# Side-chain swaps in a nanobody modelled against an Rhs family protein

The starting design was a 112-residue nanobody (VHH) that did not settle into any reliable modelled position on its target, a sequence from an Rhs family protein of Enterobacterales. All structures and outcomes described here came from computational prediction of the interface, not from measurement.

Target sequence: MVQCNAPNGYKTGDVDPHGNLSPNANRASGHLNTKSDGFVQSHHPIQDAWAKKRINGYQRNSAPATLLKSSSGSPHAKISAAQRARRAMPSGWDTSLKQEFNTSYREMLDAGVPSGQAKKALSDAYKYFDGLRESNIGNPFFNI

Starting nanobody: EVQLVESGGGLVQAGGSLRLSCVASGITLSDEWHAWYRQPPGNERDWVATIFGRLGFYADSVKGRFTVSRDNAKNTLYLQMNSLEPEDTATYYCWDDSHDIWGQGTLVTVSS

Structure prediction before any mutation:
């Protein structure tokens, strides 16, 4: 598979605040999912939609993300499908931050993300959410 | 020299509990990735649990029964194993990700 850099110099495996990885200029226009093409998508180890709902002080563009290949059958696609499946279950959004870390770790490994990349992404995510601890005192979903 | 030393294994009846310890020297265990693996007799080494910060990650076969923890003052990693089953019989190993080192292992035997 050919690895491509994003327009702003990011590449597969980079981990950085989401806003640095996924500005509008990074998106490839008109690209099709029917082939391996080296394009990548930003992936939050802790899903943005969940964190917005559950974690006080959360900012999408400050939260760590990692670049994953996004073509059909790729790690990004496999993780997205797994996320959709678990959110479709009854009470699928009633998870804690600890559960979200645990599930994200397994989903990335099952999708074929190298363990070093998965660990770095989750380490950076842990540091980010740990910095929100004082804003989440008494929040039952914040349990790291 | 960096070393990990496991202890606390032994013979226990099904339904029983054990707590394994992994004492580190030459490194500090805090805030890094550490894990427990196990090797059942005649089989490959299997992942059991991982700790990072305050987070524990668990194999499906042990989730709800095993708990990984760390005592930073003692530089010691723990694996609390409850509701033990004969299938949990294995040599248990502590692993440090940063240095890619293993302890010597401690044998756990769970009898029917």
């Amino acid at each position: 598979m050919v690895q491509c850099n994003a327009p702003n110099g990011y590449k597969t495996g980079d981990v950085d605040p989401h806003g640095n990885l996924s500005p509008n200029a990074n998106r490839a226009s008109g690209h099709l999912n029917t082939k391996s093409d080296g394009f990548v998508q930003s992936h939050h180890p802790i899903q943005d939609a969940w964190a917005k709902k559950r974690i006080n002080g959360y900012q999408r563009n400050s939260a760590p993300a990692t670049l994953l290949k996004s073509s059909s059958g790729s790690p990004h696609a496999k993780i997205s499908a797994a996320q959709r499946a678990r959110r479709a279950m009854p009470s699928g959004w009633d998870t804690s931050l600890k559960q979200e870390f645990n599930t994200s770790y397994r989903e990335m490994l099952d999708a074929g993300v190298p363990s070093g990349q998965a660990k770095k992404a989750l380490s950076d995510a842990y540091k980010y959410f740990d910095g929100l601890r004082e804003s989440n005192i008494g929040n039952p979903f914040f349990n790291i | 020299e960096v070393q990990l030393v496991e202890s606390g294994g032994g013979l226990v009846q099904a339904g029983g509990s054990l707590r394994l310890s992994c004492v580190a020297s030459g490194i500090t265990l805090s805030d890094e990735w550490h894990a427990w693996y196990r090797q059942p007799p005649g089989n490959e080494r299997d992942w059991v649990a991982t700790i990072f910060g305050r987070l524990g990650f668990y194999a499906d076969s042990v989730k709800g029964r095993f708990t990984v923890s760390r005592d930073n003052a003692k530089n010691t990693l723990y694996l609390q194993m409850n509701s033990l089953e004969p299938e949990d019989t294995a040599t248990y190993y502590c692993w440090d990700d940063s240095h890619d080192i293993w302890g010597q292992g401690t044998l756990v035997t769970v009898s029917s």

Residues were numbered sequentially along each chain, without an antibody numbering scheme. Each round made one swap in the template, meaning the best design up to that point.

## Round 1: Trp95Glu

Trp95Glu, in CDR3, was evaluated for its effect on binding, and the prediction was favorable. With tryptophan there had been no dependable pose, and the glutamate made no consistent contact with the target, so the contacts did not explain the gain. The swap was carried forward.

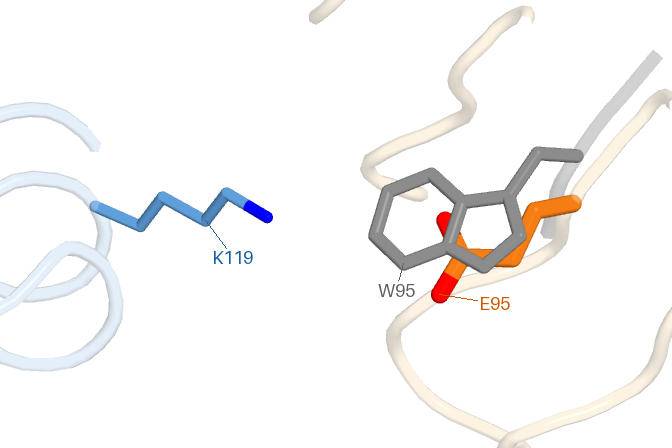
Trp95Glu near target Lys119, with the old side chain in gray, the new one in orange and target residues in blue. In every panel, a dashed line is a polar contact in that particular model; the discussion ignores those that don't recur across predictions.

## Round 2: Gly56Tyr

The predicted affinity conferred by Gly56Tyr, in CDR2, trailed that of the template. Both residues hydrogen-bonded through their backbone to target Asn102, so the ring added bulk without adding a contact. The loop may have accommodated a small residue more easily, and glycine stayed.

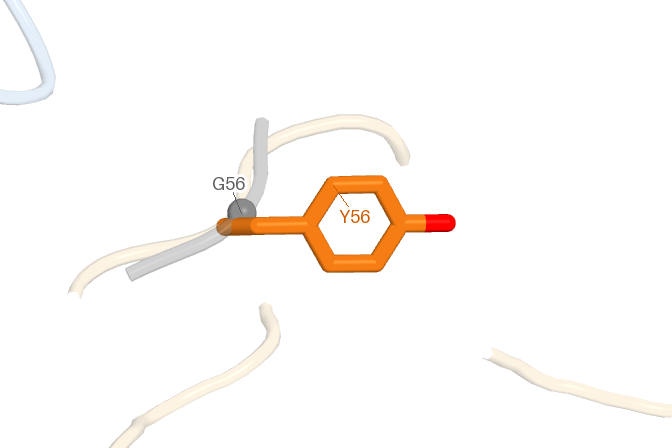
Gly56Tyr, with no target residue close enough to be drawn.

## Round 3: Phe57Leu

For Phe57Leu, also in CDR2, predicted binding was about steady. Phenylalanine had packed against target Asn102 and Tyr105; leucine kept both and reached Phe101. Elsewhere, binder Phe52 met target Leu122, and the backbones of binder Arg54 and Tyr58 hydrogen-bonded to target Tyr126 and Asn102, respectively. These additions brought no clear advantage, and the template was unchanged.

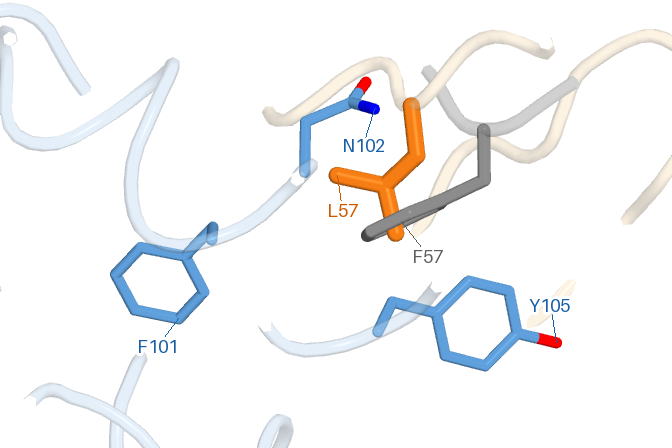
Phe57Leu beside target Phe101, Asn102 and Tyr105.

## Round 4: Gly56Asn

Gly56Asn was predicted to leave binding essentially unchanged. Glycine's backbone hydrogen bond to target Asn102 gave way to glancing contact with Lys98 and Asn102. That bond thus seemed dispensable, and a modest side chain tolerable, but the swap was not adopted.

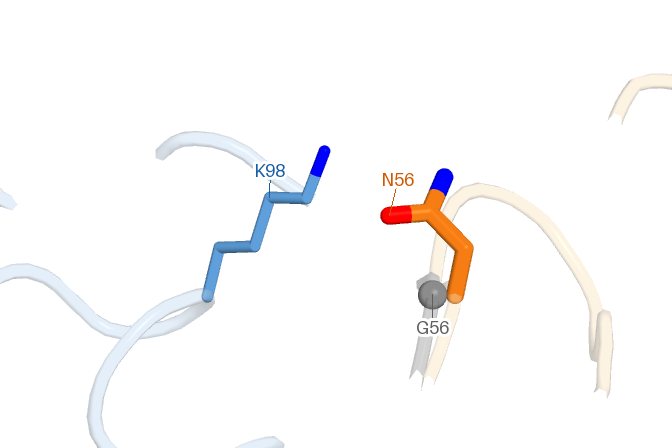
Gly56Asn beside target Lys98.

## Round 5: Phe52Arg

Judged against the template, the Phe52Arg variant's modelled hold on the target was looser. The CDR2 phenylalanine had rested on target Ser123 and Tyr126, whereas with arginine no reliable pose emerged. A charged group was probably a poor substitute for a nonpolar surface against the tyrosine ring, and the swap was dropped.

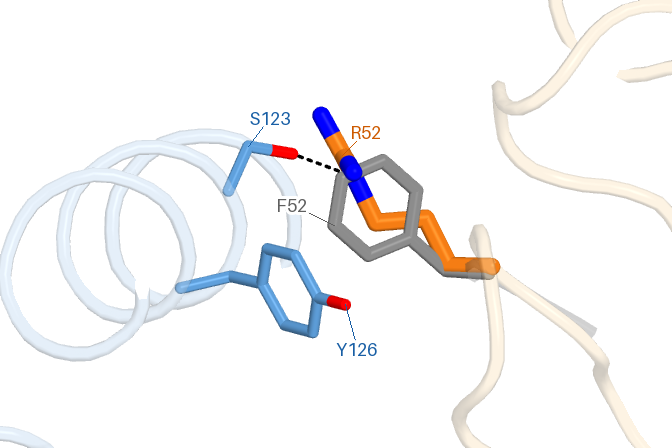
Phe52Arg beside target Ser123 and Tyr126.

## Round 6: Phe52Pro

Carrying Phe52Pro, the modelled complex appeared far less stable than the template. The packing on target Ser123 and Tyr126 again gave way to an uncertain placement. Proline is nonpolar but short, and it constrains the backbone, so it may have fallen short of the target or distorted CDR2. It was set aside.

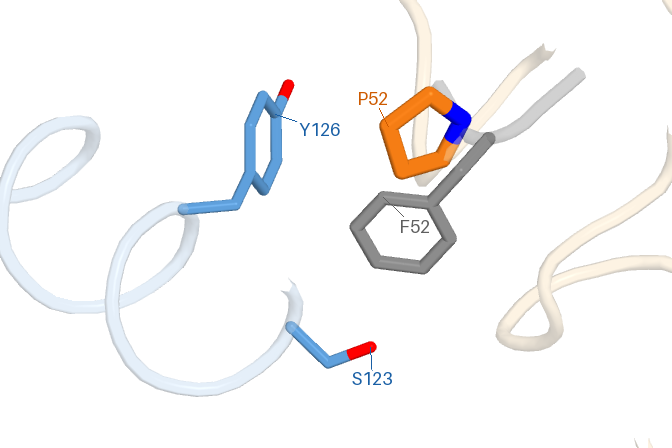
Phe52Pro beside target Ser123 and Tyr126.

## Round 7: Phe52Leu

The computed verdict on Phe52Leu was favorable. Leucine retained the contacts with target Ser123 and Tyr126 and added Leu122, suggesting that a branched hydrocarbon fitted this helical surface better than a flat ring. Binder Trp33 gained a hydrogen bond to the backbone of target Lys119, and the binder Arg54 backbone gained one to target Tyr126. Although binder Asp60 lost its salt bridge to target Arg106, this variant became the template.

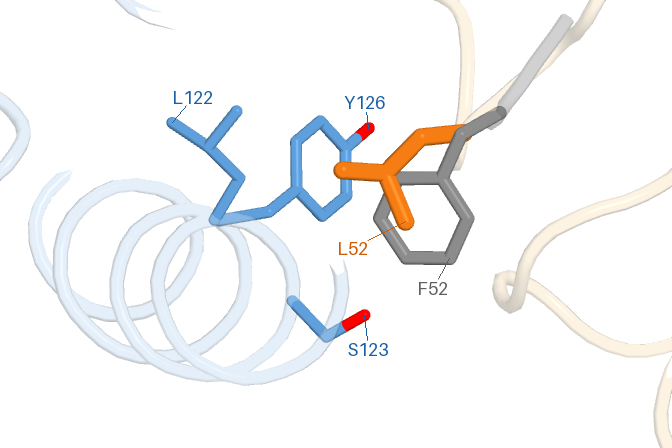
Phe52Leu beside target Leu122, Ser123 and Tyr126.

## Round 8: Phe57Arg

The affinity predicted for Phe57Arg fell far below that of the template. Phenylalanine had lain against target Asn102 and Tyr105, but the arginine variant could not be placed with confidence. Burying a charge on this partly aromatic surface, near the positive target Arg106, was plausibly costly. The template stood.

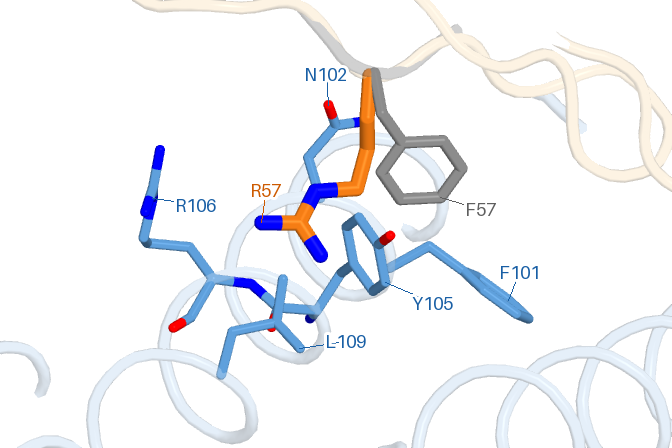
Phe57Arg, laid onto the earlier design's pose, beside target Phe101, Asn102, Tyr105, Arg106 and Leu109.

## Round 9: Phe57Leu

For Phe57Leu, now made alongside Leu52, predicted binding was much higher. Position 57 kept target Asn102 and traded Tyr105 for Phe101, while binder framework residue Trp47 took up packing on target Tyr105. The binder Tyr58 backbone bonded to target Asn102, and binder Asp60 came to rest against target Arg106. Binder Trp33 lost its bond to target Lys119, and binder Leu52 its contact with target Leu122.

The same swap had been neutral in round 3, when position 52 was still phenylalanine. Its value therefore depended on context, perhaps because two leucines let CDR2 seat in a way that either ring hindered. It was retained.

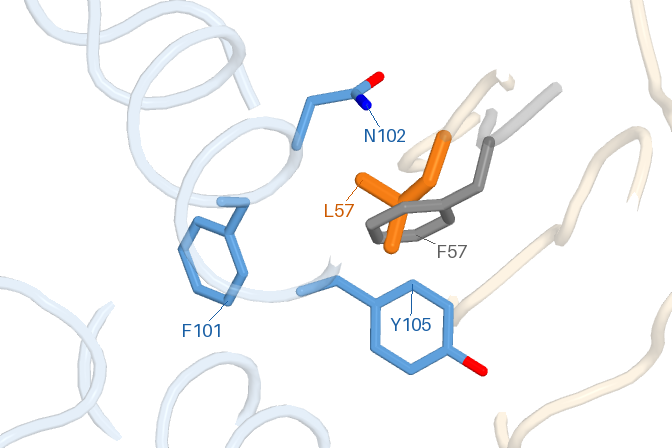
Phe57Leu beside target Phe101, Asn102 and Tyr105.

## Round 10: His34Thr

His34Thr, in CDR1, was predicted to strengthen binding. Neither residue touched the target consistently, so the effect was probably indirect, with the smaller side chain letting its neighbors shift. Binder Glu32 and Trp33 both gained hydrogen bonds to target Ser123, and binder Leu52 exchanged target Ser123 for Phe101. A salt bridge that the template had formed between binder Glu95 and target Lys119 disappeared. The threonine was kept.

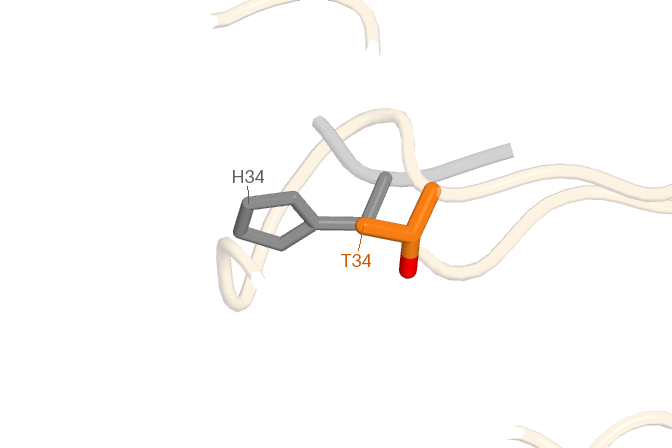
His34Thr, with no target residue near enough to be drawn.

## Round 11: Gly56His

Relative to the template, Gly56His gave a looser predicted hold. Histidine only grazed target Lys98 and Asn102, as glycine did by this stage. Binder Glu32 and Trp33 lost their bonds to target Ser123, and binder Leu57 lost its packing on target Tyr105. Binder Glu32 instead formed a salt bridge with target Lys127, while binder Leu52 and Arg54 reached target Ser123 and Ile144, respectively. As with tyrosine, a ring here seemed to cost more than it offered, and glycine remained.

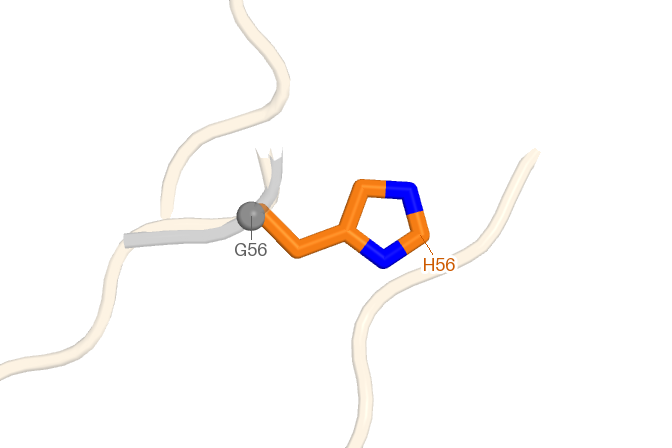
Gly56His, with no target residue within drawing range.

## Round 12: Trp33Leu

With Trp33Leu in CDR1, the predicted complex appeared much less stable than the template. Tryptophan had spanned target Tyr105, Lys119 and Leu122 and hydrogen-bonded to Ser123; leucine, smaller and lacking a side-chain donor, reached only Lys119. The bonds from binder Glu32 to target Ser123 and from binder Arg54 to target Tyr126 also vanished. Binder Trp47, Leu52 and Glu95 gained contacts with target Leu109, Ser123 and Lys119, respectively, but evidently could not compensate. The swap was discarded.

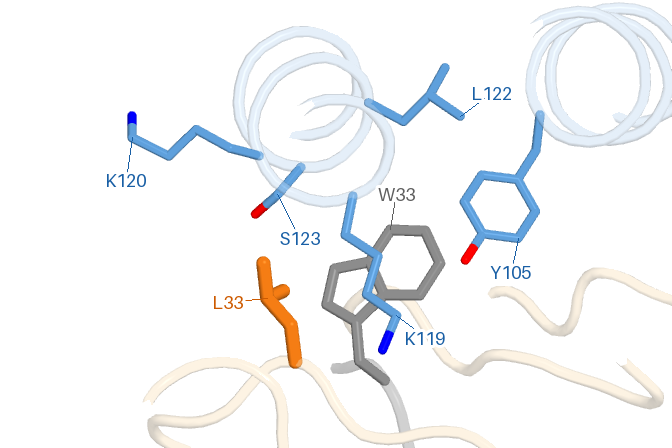
Trp33Leu beside target Tyr105, Lys119, Lys120, Leu122 and Ser123.

## Round 13: Leu57Asp

Leu57Asp drew a strongly unfavorable prediction. Leucine had by now been covering target Phe101, Asn102 and Tyr105, and aspartate left no dependable pose. Since arginine had also fared badly, the patch appeared to disfavor charge of either sign. Leucine stayed.

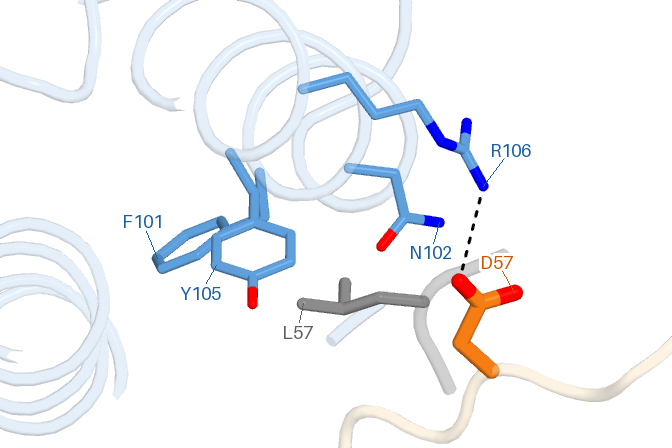
Leu57Asp beside target Phe101, Asn102, Tyr105 and Arg106.

## Round 14: Glu32Gly

The computed affinity of Glu32Gly, in CDR1, trailed the template's by a wide margin. Glutamate had hydrogen-bonded to target Ser123, whereas glycine made no lasting contact. Binder Leu52 moved from target Phe101 to Ser123, and binder Trp33 gained a bond to the target Lys119 backbone. The lost glutamate bond and a more flexible loop may both have contributed, and the swap was not kept.

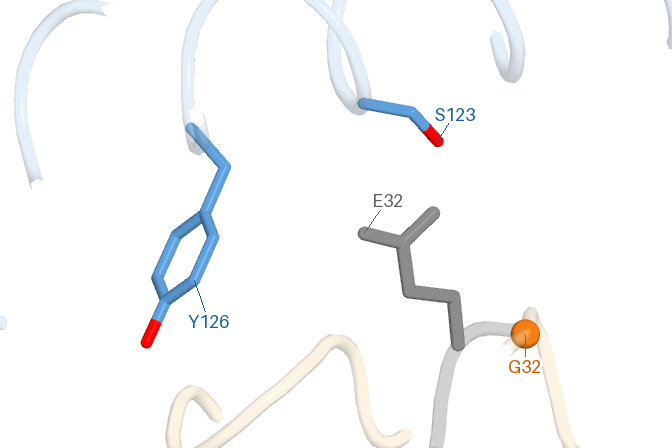
Glu32Gly near target Ser123 and Tyr126.

## Round 15: Leu52Lys

For Leu52Lys, predicted binding was far lower. Leucine had nestled among target Phe101, Leu122 and Tyr126, while lysine yielded no trustworthy pose. Like arginine earlier, it probably brought a charge into a site better suited to hydrocarbon. The template was unchanged.

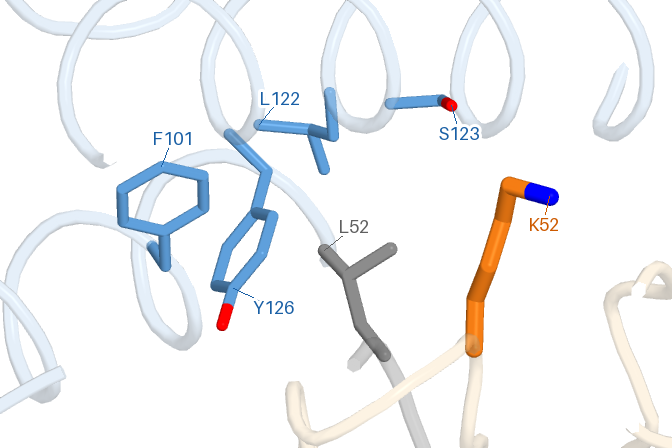
Leu52Lys beside target Phe101, Leu122, Ser123 and Tyr126.

## The resulting design

The best design overall came from round 10 and combined Trp95Glu, Phe52Leu, Phe57Leu and His34Thr. It was predicted to bind far better than the start, with a confidently modelled interface.

Final nanobody: EVQLVESGGGLVQAGGSLRLSCVASGITLSDEWTAWYRQPPGNERDWVATILGRLGLYADSVKGRFTVSRDNAKNTLYLQMNSLEPEDTATYYCEDDSHDIWGQGTLVTVSS

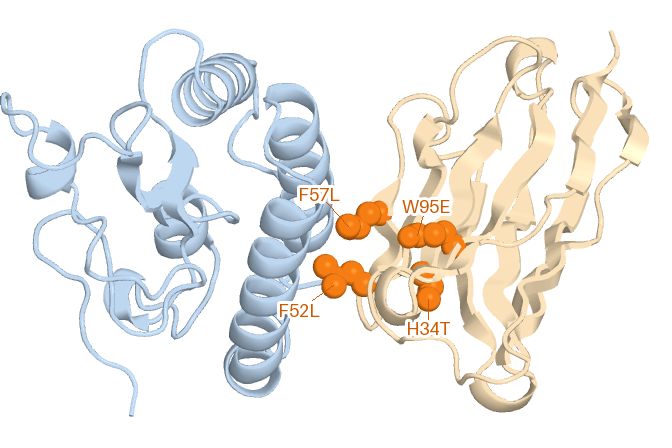
The whole final complex, with the target in pale blue, the binder in pale orange and the side chains that differ from the start as orange spheres.

## What the target wanted from a binder

The predictions favored nonpolar coverage of the target's helical face around Phe101, Tyr105, Leu122 and Tyr126. Leucines at binder positions 52 and 57 served best as a pair. Position 33 called for a broad side chain that could both pack and hydrogen-bond, as tryptophan did, and position 32 for a hydrogen-bonding partner to target Ser123, such as glutamate. Threonine at 34 and glutamate at 95 were preferred to the original rings, although neither held a steady contact in the final model.

Other binder residues supported the modelled interface but were never varied. Leu55 packed on target Lys98, Phe101, Tyr126 and Ile144, and Trp47 on target Tyr105 and Arg106. Binder Asp60 and Asp97 formed salt bridges with target Arg106 and Lys119, respectively. The backbones of binder Arg54 and Tyr58 bonded to target Tyr126 and Asn102, although the arginine also lay near the like charge of target Arg133.

In the binder, the predictions argued against positive charge or proline at 52, either charge at 57, bulky rings at 56, and trimming Trp33 to leucine or Glu32 to glycine.